Student: The target is a plasmid stabilization protein from the Parcubacteria group: MYTILQTSSARRQYKKLPRDVAENVAKLFTGEFAEDPFSSTLDIVKLKVPISGYRIRAGDYRILYTVEKKQITVYSIKHRKDAYRR

The starting nanobody, numbered sequentially along its chain, is: QVQLVESGGGLAQAGGSLRLSCAASGRTDSINIMAWFRQPPGKEREFVAAGIVGTTVTYYADSVKGRFTISRDNAKNTVYLQMNSLKPEDTAVYYCAAGVRFGVYDSEPYDYWGQGTQVTVSS

Co-folded model of the target and the binder:
Amino acid sequence: MYTILQTSSARRQYKKLPRDVAENVAKLFTGEFAEDPFSSTLDIVKLKVPISGYRIRAGDYRILYTVEKKQITVYSIKHRKDAYRR
Amino acid sequence: QVQLVESGGGLAQAGGSLRLSCAASGRTDSINIMAWFRQPPGKEREFVAAGIVGTTVTYYADSVKGRFTISRDNAKNTVYLQMNSLKPEDTAVYYCAAGVRFGVYDSEPYDYWGQGTQVTVSS
């Protein structure tokens, strides 16, 4: 199983999520995504340079992350309309 | 910078109930998951139950599912383990744990641990 960390900005975004979204994201972070952050059964896309890492969809939200060894670092959690804005 | 203090342990008869409490203090804002582990006599520490802070998402070991319930009082920064239908094999030291990382079943991801409370279930 991978462990999941959040950057400071991702943690702030996580804490502001609507309750139902937070429930779904918590299940994702403690379920199949944590078992395999590259799973073909998950809606995952490798991001193009200069954006680092990967994106997984959780309903209308996009979760951006990187993977190093057995650790996932989530650095952005945003609604799809805002997800790639700098 | 988080301290965890368990209470509520003791002696119970088989079929009885106990409620464990774990009060968290210090810099608890970073905690994402709180859990109960137990160490039976002569055995390694094993997962019992976990809850994700701020949600209703919970996990249970198969051996306690349906009998034990984890819950949280956010106002008191306290997590509970309601243990019903106790069996002698539930005898163990029960530990509260808290983690910044999201990891459920293994003890390694949990950053903070209490000192434990003894639960003894007799026939």

Tutor: All structures and binding effects here are computed, and only experiments could confirm them.

Student: What does the binder mutation Phe102Ser do in the first round?

Tutor: It is predicted to weaken binding greatly. Phe102, in CDR3, lies against the target's Ile4, Gln6, Tyr14, Phe29 and Thr30, and its backbone hydrogen-bonds to that of Ile4. With serine, no reliable binding arrangement emerges, probably because a small polar group cannot cover this largely hydrophobic patch. The starting design remains the incumbent.

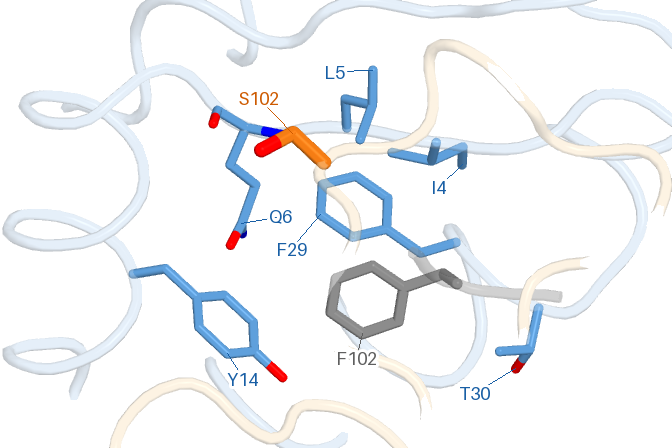
Phe102Ser overlaid on the earlier pose, with the old side chain gray, the new one orange, and target residues including Ile4, Tyr14 and Phe29 blue. Only one of the repeated predictions is pictured each time, with dashes for its possible hydrogen bonds; the description keeps to bonds found in a majority of the models.

Student: What about Val104Pro, in the same loop?

Tutor: Predicted affinity is much lower. Val104 rests against the target's Thr30, whereas the proline variant cannot be placed with confidence. Proline restricts the backbone and removes its amide hydrogen, so it may distort the loop that presents Phe102.

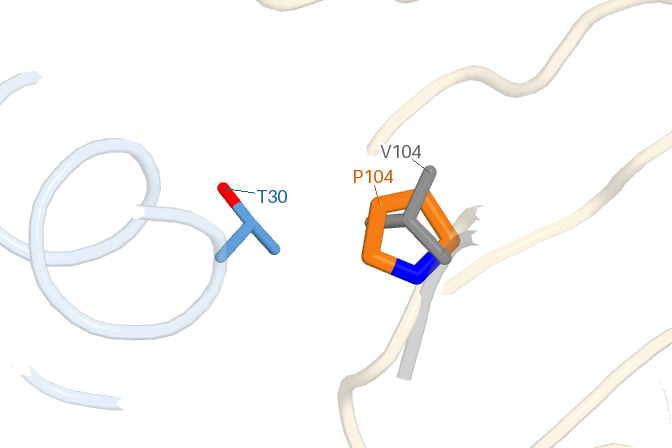
Val104Pro beside the target's Thr30.

Student: How do Asp29Tyr and Ile52Leu fare together?

Tutor: Predicted affinity is about the same, so neither is kept. In CDR1, Asp29 has a salt bridge to the target's Lys15 and a backbone hydrogen bond to Arg11; tyrosine simply leans on Lys15. In CDR2, leucine preserves isoleucine's packing against the target's Ala26 and Thr30. The binder's Asn32 switches its hydrogen bond from Arg11 to Gln6, and Pro109 leaves the target's Thr3. New contacts from binder Ser30 to Arg11 and binder Ile31 to Lys15 may offset the losses.

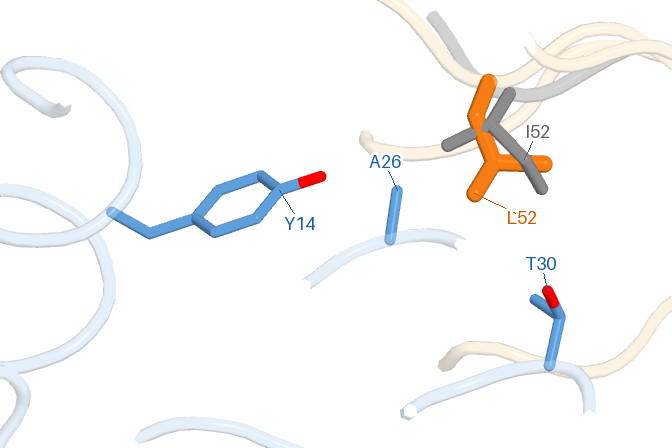
Ile52Leu with the target's Tyr14, Ala26 and Thr30.

Student: And Val57Ile with Pro109Glu?

Tutor: That pair is predicted to diminish binding. At CDR2 position 57, isoleucine keeps valine's contact with the target's Lys27 and adds Glu23. In CDR3, however, glutamate only grazes Thr3, where proline packs. The Phe102 backbone bond also disappears, along with packing of binder Ile52 on Ala26 and binder Tyr59 on Thr30. Either mutation could be responsible.

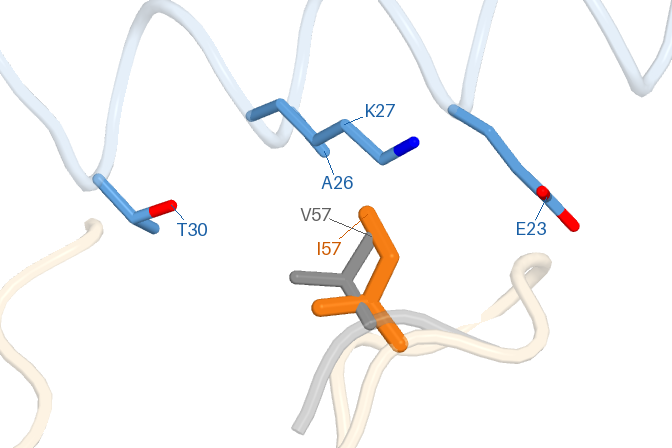
Val57Ile near the target's Glu23 and Lys27.

Student: What happens with Asn32Tyr?

Tutor: The nanobody is far less likely to bind, by the model. Asn32, in CDR1, hydrogen-bonds to the target's Arg11, and the tyrosine variant finds no convincing fit. A bulky ring may not suit the space where a short amide makes that bond.

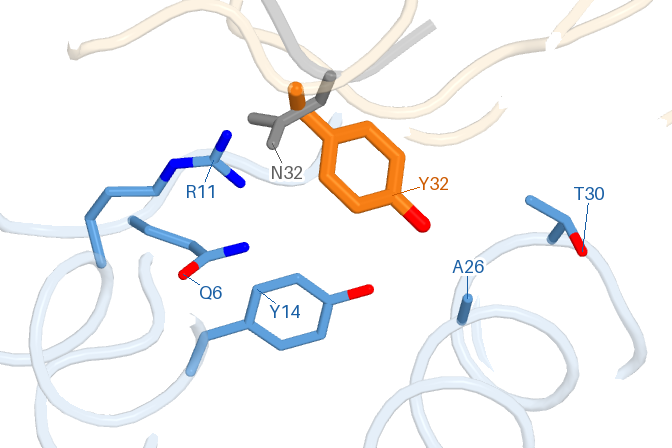
Asn32Tyr with the target's Gln6, Arg11 and Tyr14.

Student: Suppose it is Asn32Asp, together with Val104Ala?

Tutor: Predicted affinity falls sharply, and the binder's position becomes uncertain. Aspartate changes the hydrogen-bonding partner of Arg11, while alanine offers Thr30 less nonpolar surface than valine does. This round cannot separate those effects.

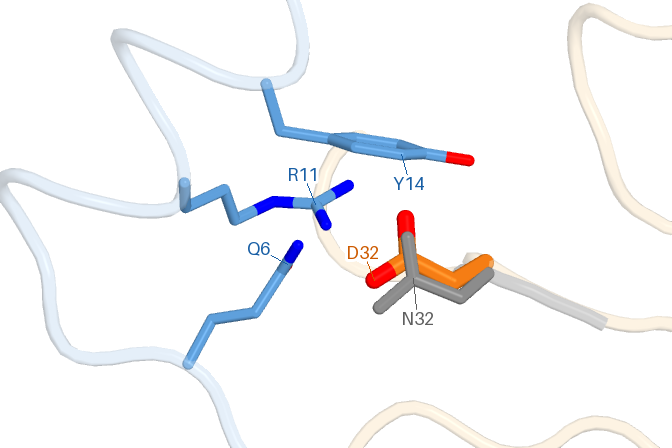
Asn32Asp superimposed on the earlier pose, near the target's Gln6, Arg11 and Tyr14.

Student: What comes of Ile31Trp plus Phe102Gly?

Tutor: They are predicted to weaken binding severely. Ile31, in CDR1, only brushes Arg11, but Phe102 is central to the interface, and the double mutant has no dependable pose. Losing the ring is a plausible cause, as with serine, though the large tryptophan could contribute.

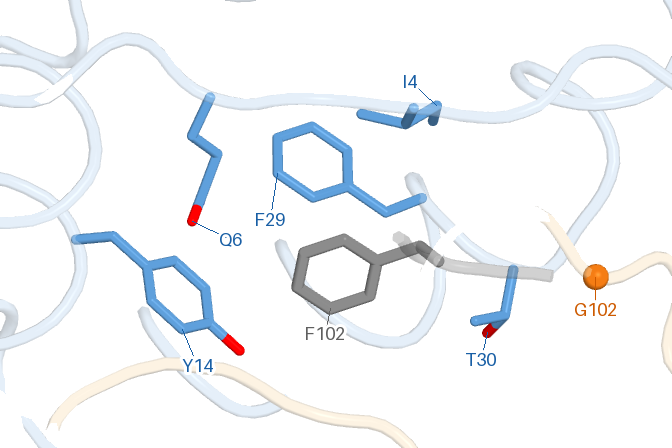
Phe102Gly overlaid on the earlier pose, with the target's Ile4, Tyr14 and Phe29.

Student: How about Thr55Ser?

Tutor: Predicted affinity is lower. Thr55, in CDR2, sits against the target's Glu23, and with serine the complex is no longer confidently modelled. Serine keeps the hydroxyl but lacks the methyl group, which may help with packing or loop shape.

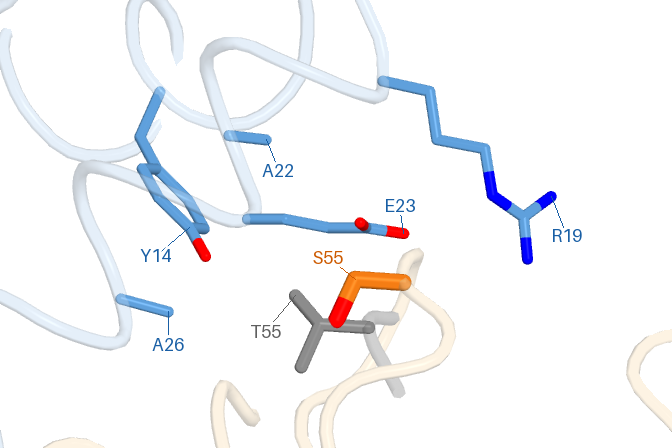
Thr55Ser near the target's Ala22, Glu23 and Ala26.

Student: What do Asp29Thr and Val57Tyr give?

Tutor: A design that is much less likely to bind, by the model, with no settled placement. Threonine cannot make aspartate's salt bridge to Lys15, and tyrosine may be too large where valine meets Lys27. The earlier tolerance of tyrosine at 29 casts suspicion on position 57 without proving it.

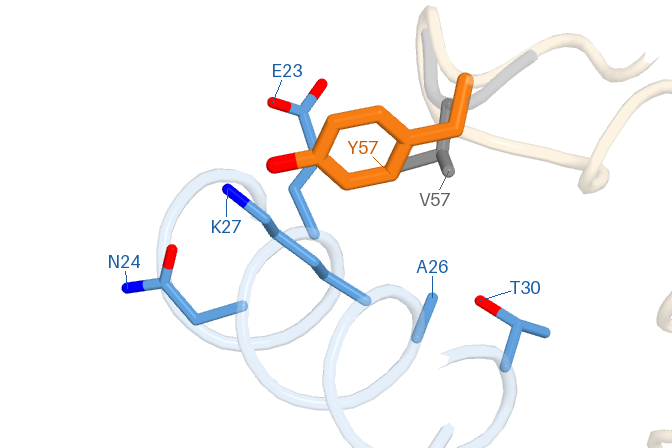
Val57Tyr beside the target's Glu23, Ala26 and Lys27.

Student: And Tyr59Arg combined with Phe102Met?

Tutor: These are predicted to diminish binding greatly. Tyr59, in CDR2, both touches and hydrogen-bonds to Thr30, while Phe102 covers the neighboring hydrophobic patch. The variant yields no trustworthy contacts. Both mutations replace a rigid ring with a flexible chain, which may cost shape complementarity at either site.

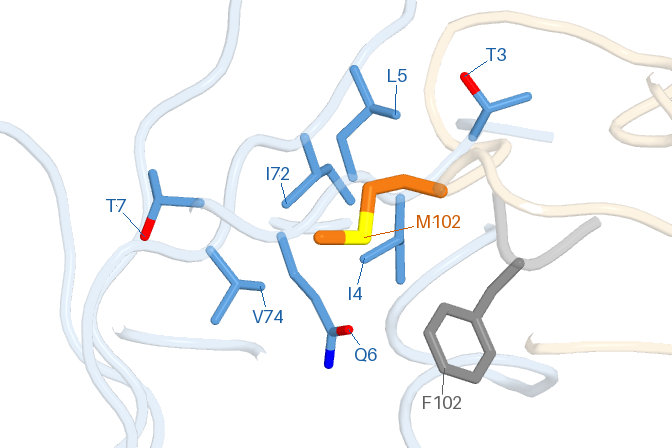
Phe102Met placed on the earlier pose, with the target's Ile4, Leu5 and Gln6.

Student: What is the result of Val57Gln with Phe102Val?

Tutor: Predicted affinity is far lower, and no clear binding mode appears. Glutamine puts a longer, polar group by Lys27. Valine at 102 is hydrophobic but probably too short to span Ile4, Tyr14 and Phe29, although its share of the loss is unknown.

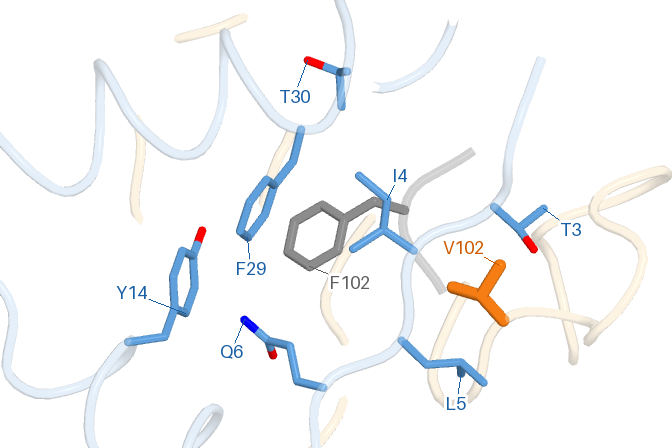
Phe102Val overlaid on the earlier pose, among the target's Ile4, Tyr14 and Phe29.

Student: What does Asp29Glu do alone?

Tutor: It leaves predicted affinity essentially unchanged, so the starting design is still the incumbent. The salt bridge to Lys15 and backbone bond to Arg11 give way to a backbone hydrogen bond with Lys15. That suggests the salt bridge contributes little, as is common for charge pairs exposed to water.

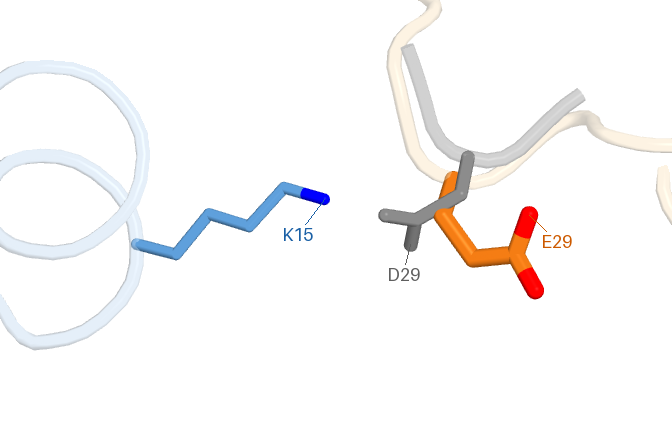
Asp29Glu beside the target's Lys15.

Student: How does Ile52Arg turn out?

Tutor: It is predicted to weaken binding drastically. Isoleucine nestles against Ala26 and Thr30 on a target helix, and the arginine variant has no credible docked position. Leucine keeps those contacts, so the spot seems to accept aliphatic groups but not a long, charged one.

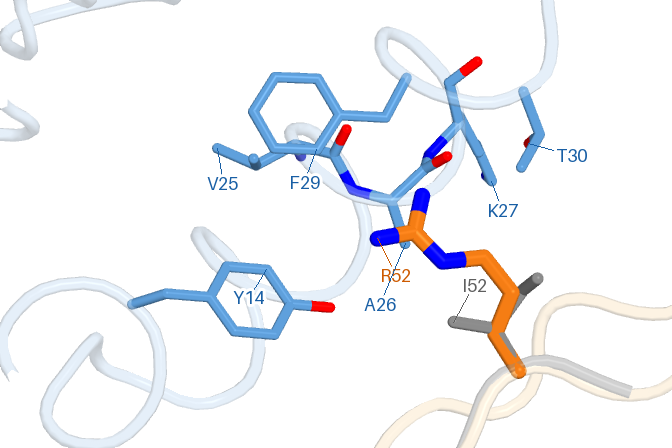
Ile52Arg superimposed on the earlier pose, near the target's Ala26, Phe29 and Thr30.

Student: What about Tyr59Ile?

Tutor: This is predicted to strengthen binding, and it becomes the incumbent. Isoleucine gives up tyrosine's hydrogen bond to Thr30 but still packs there. Elsewhere in the binder, Ser30 gains a backbone hydrogen bond to Arg11, Val57 reaches Ala26, and Phe102 loses touch with Thr30. A compact nonpolar side chain may let the loops settle better against the helix, making the hydroxyl dispensable.

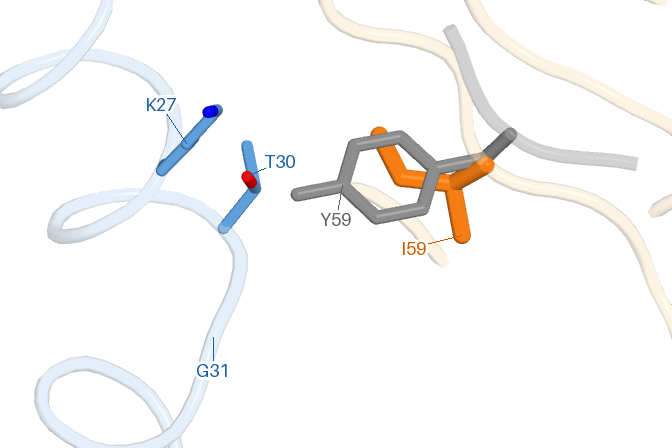
Tyr59Ile with the target's Lys27, Thr30 and Gly31.

Student: With Ile59 in place, what do Ile31Asn and Thr55Phe do?

Tutor: By the model, the binder is far less likely to bind, and its orientation is unresolved. Asparagine makes position 31 polar, at the fringe of Arg11, while phenylalanine puts a large ring where threonine meets Glu23. Crowding there or a reshaped CDR1 could explain it.

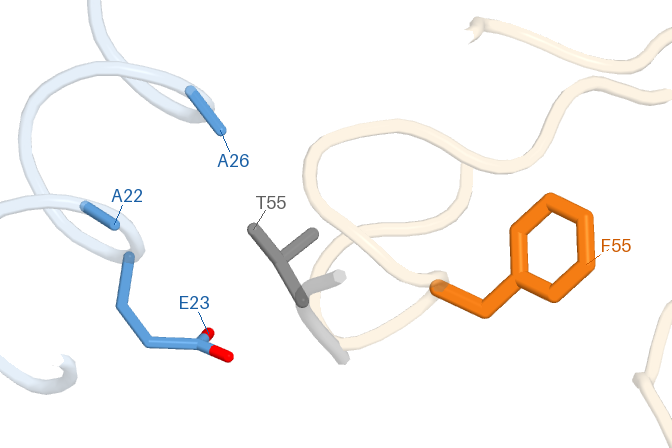
Thr55Phe placed on the earlier pose, by the target's Ala22, Glu23 and Ala26.

Student: And Asn32Asp again, now with Gly54Ser?

Tutor: Predicted affinity is lower than the incumbent's. Aspartate replaces the hydrogen bond to Arg11 with packing and a salt bridge, while CDR2 position 54 makes no lasting target contact either way. Meanwhile the binder's Ser30 loses its bond to Arg11, Thr55 leaves Glu23, and Phe102 leaves Tyr14. The new charge pair apparently does not repay those losses, whichever mutation causes them.

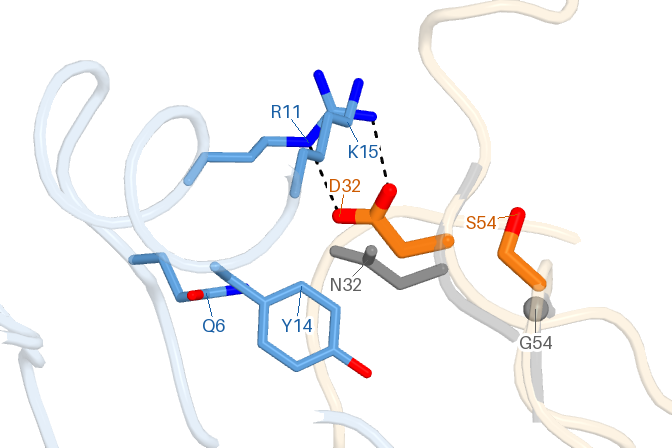
Asn32Asp and Gly54Ser with the target's Gln6, Arg11, Tyr14 and Lys15.

Student: What is the effect of Tyr105Asp?

Tutor: It is predicted to diminish binding steeply. Tyr105, in CDR3, lies against the target's Met1, and the aspartate variant cannot be positioned reliably. Aromatic rings pair well with methionine, so a small carboxylate is probably a poor substitute.

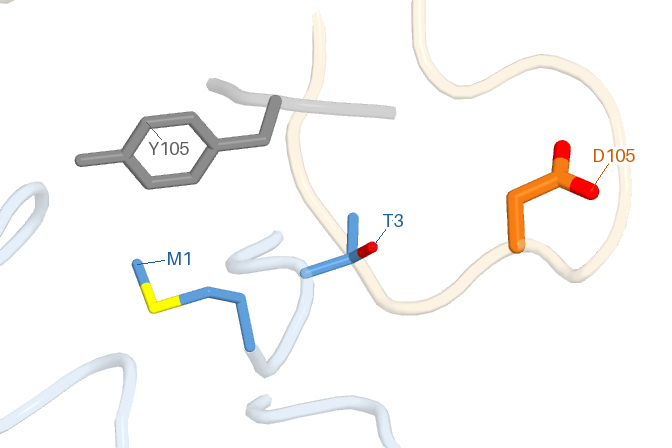
Tyr105Asp overlaid on the earlier pose, near the target's Met1 and Thr3.

Student: How does Val57Glu do?

Tutor: Predicted affinity is much lower. Valine touches both Ala26 and Lys27; glutamate touches only Lys27 and forms no salt bridge with it. The binder's Asn32 and Phe102 gain contacts with Gln6, evidently too little to compensate. The likely cost is a partly buried charge where the helix offers nonpolar surface.

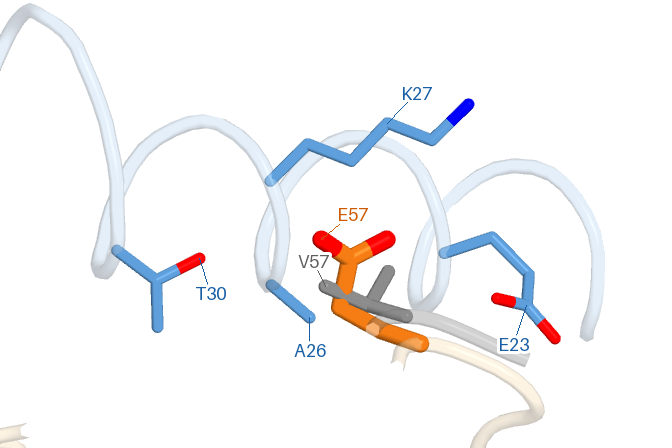
Val57Glu beside the target's Glu23, Ala26 and Lys27.

Student: What about Ser30Gly with Ile52Val?

Tutor: Together they are predicted to boost binding, and both join the incumbent. Glycine keeps the CDR1 backbone hydrogen bond to Arg11, which needs no side chain. Valine retains Ala26 but no longer reaches Thr30, and the binder's Asn32 adds a hydrogen bond to Gln6. Smaller residues may let the loops adjust, but neither mutation can be credited alone.

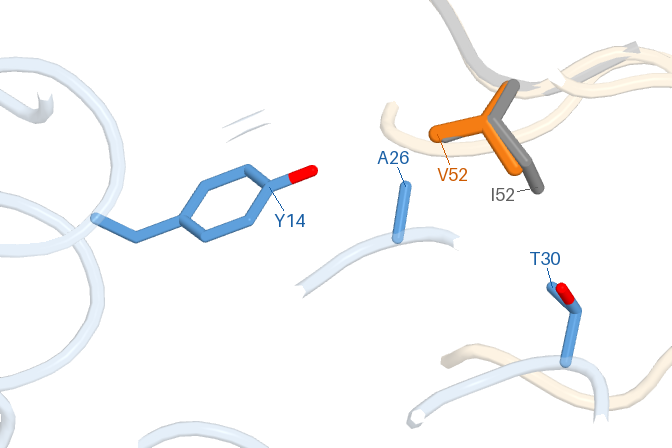
Ile52Val with the target's Tyr14, Ala26 and Thr30.

Student: Which design comes out best overall?

Tutor: The one carrying Ser30Gly, Ile52Val and Tyr59Ile. Its predicted affinity is far higher than the starting design's, though confidence in its modelled interface is only moderate. Its sequence is: QVQLVESGGGLAQAGGSLRLSCAASGRTDGINIMAWFRQPPGKEREFVAAGVVGTTVTIYADSVKGRFTISRDNAKNTVYLQMNSLKPEDTAVYYCAAGVRFGVYDSEPYDYWGQGTQVTVSS

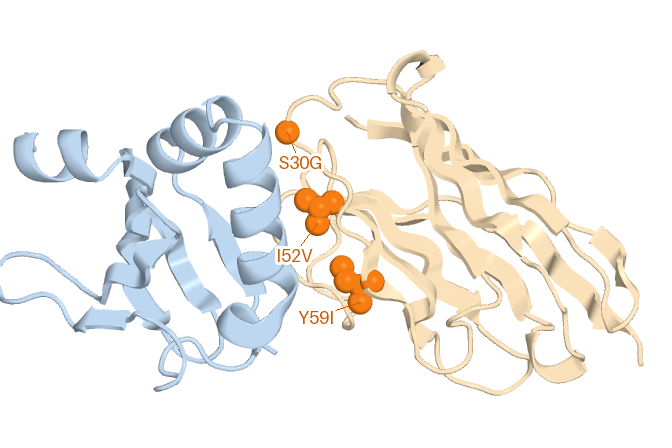
The final complex, with the target pale blue, the binder pale orange and the side chains that differ from the start as orange spheres.

Student: So what does this target want from a binder?

Tutor: In CDR3, the predictions favor phenylalanine at 102, with its ring against the target's Ile4, Tyr14 and Phe29 and its backbone paired with Ile4. Every variant lacking it fares much worse, though only serine appears alone. They also favor keeping Val104 on the target's Thr30 and Tyr105 on Met1, while the binder's Arg101 and Pro109 cover the strand around Thr3.

In CDR2, they favor compact aliphatic side chains: Val52, Val57 and Ile59, against the helix bearing Ala26, Lys27 and Thr30. Alongside these, the binder's Thr55 ends up against Ala22 and Ala26, and Thr56 hydrogen-bonds to Glu23.

In CDR1, the favored contacts are polar, with Asn32 bonding to the target's Gln6 and Arg11, and positions 29 and 30 making backbone bonds to Arg11. Position 29 appears fairly tolerant.

The predictions argue against arginine at 52, glutamate at 57 or aspartate at 105, all charges that replace nonpolar packing. They also disfavor a bulky ring at 32, proline at 104 and trimming Thr55 to serine. On this surface, a close fit appears to matter more than added salt bridges.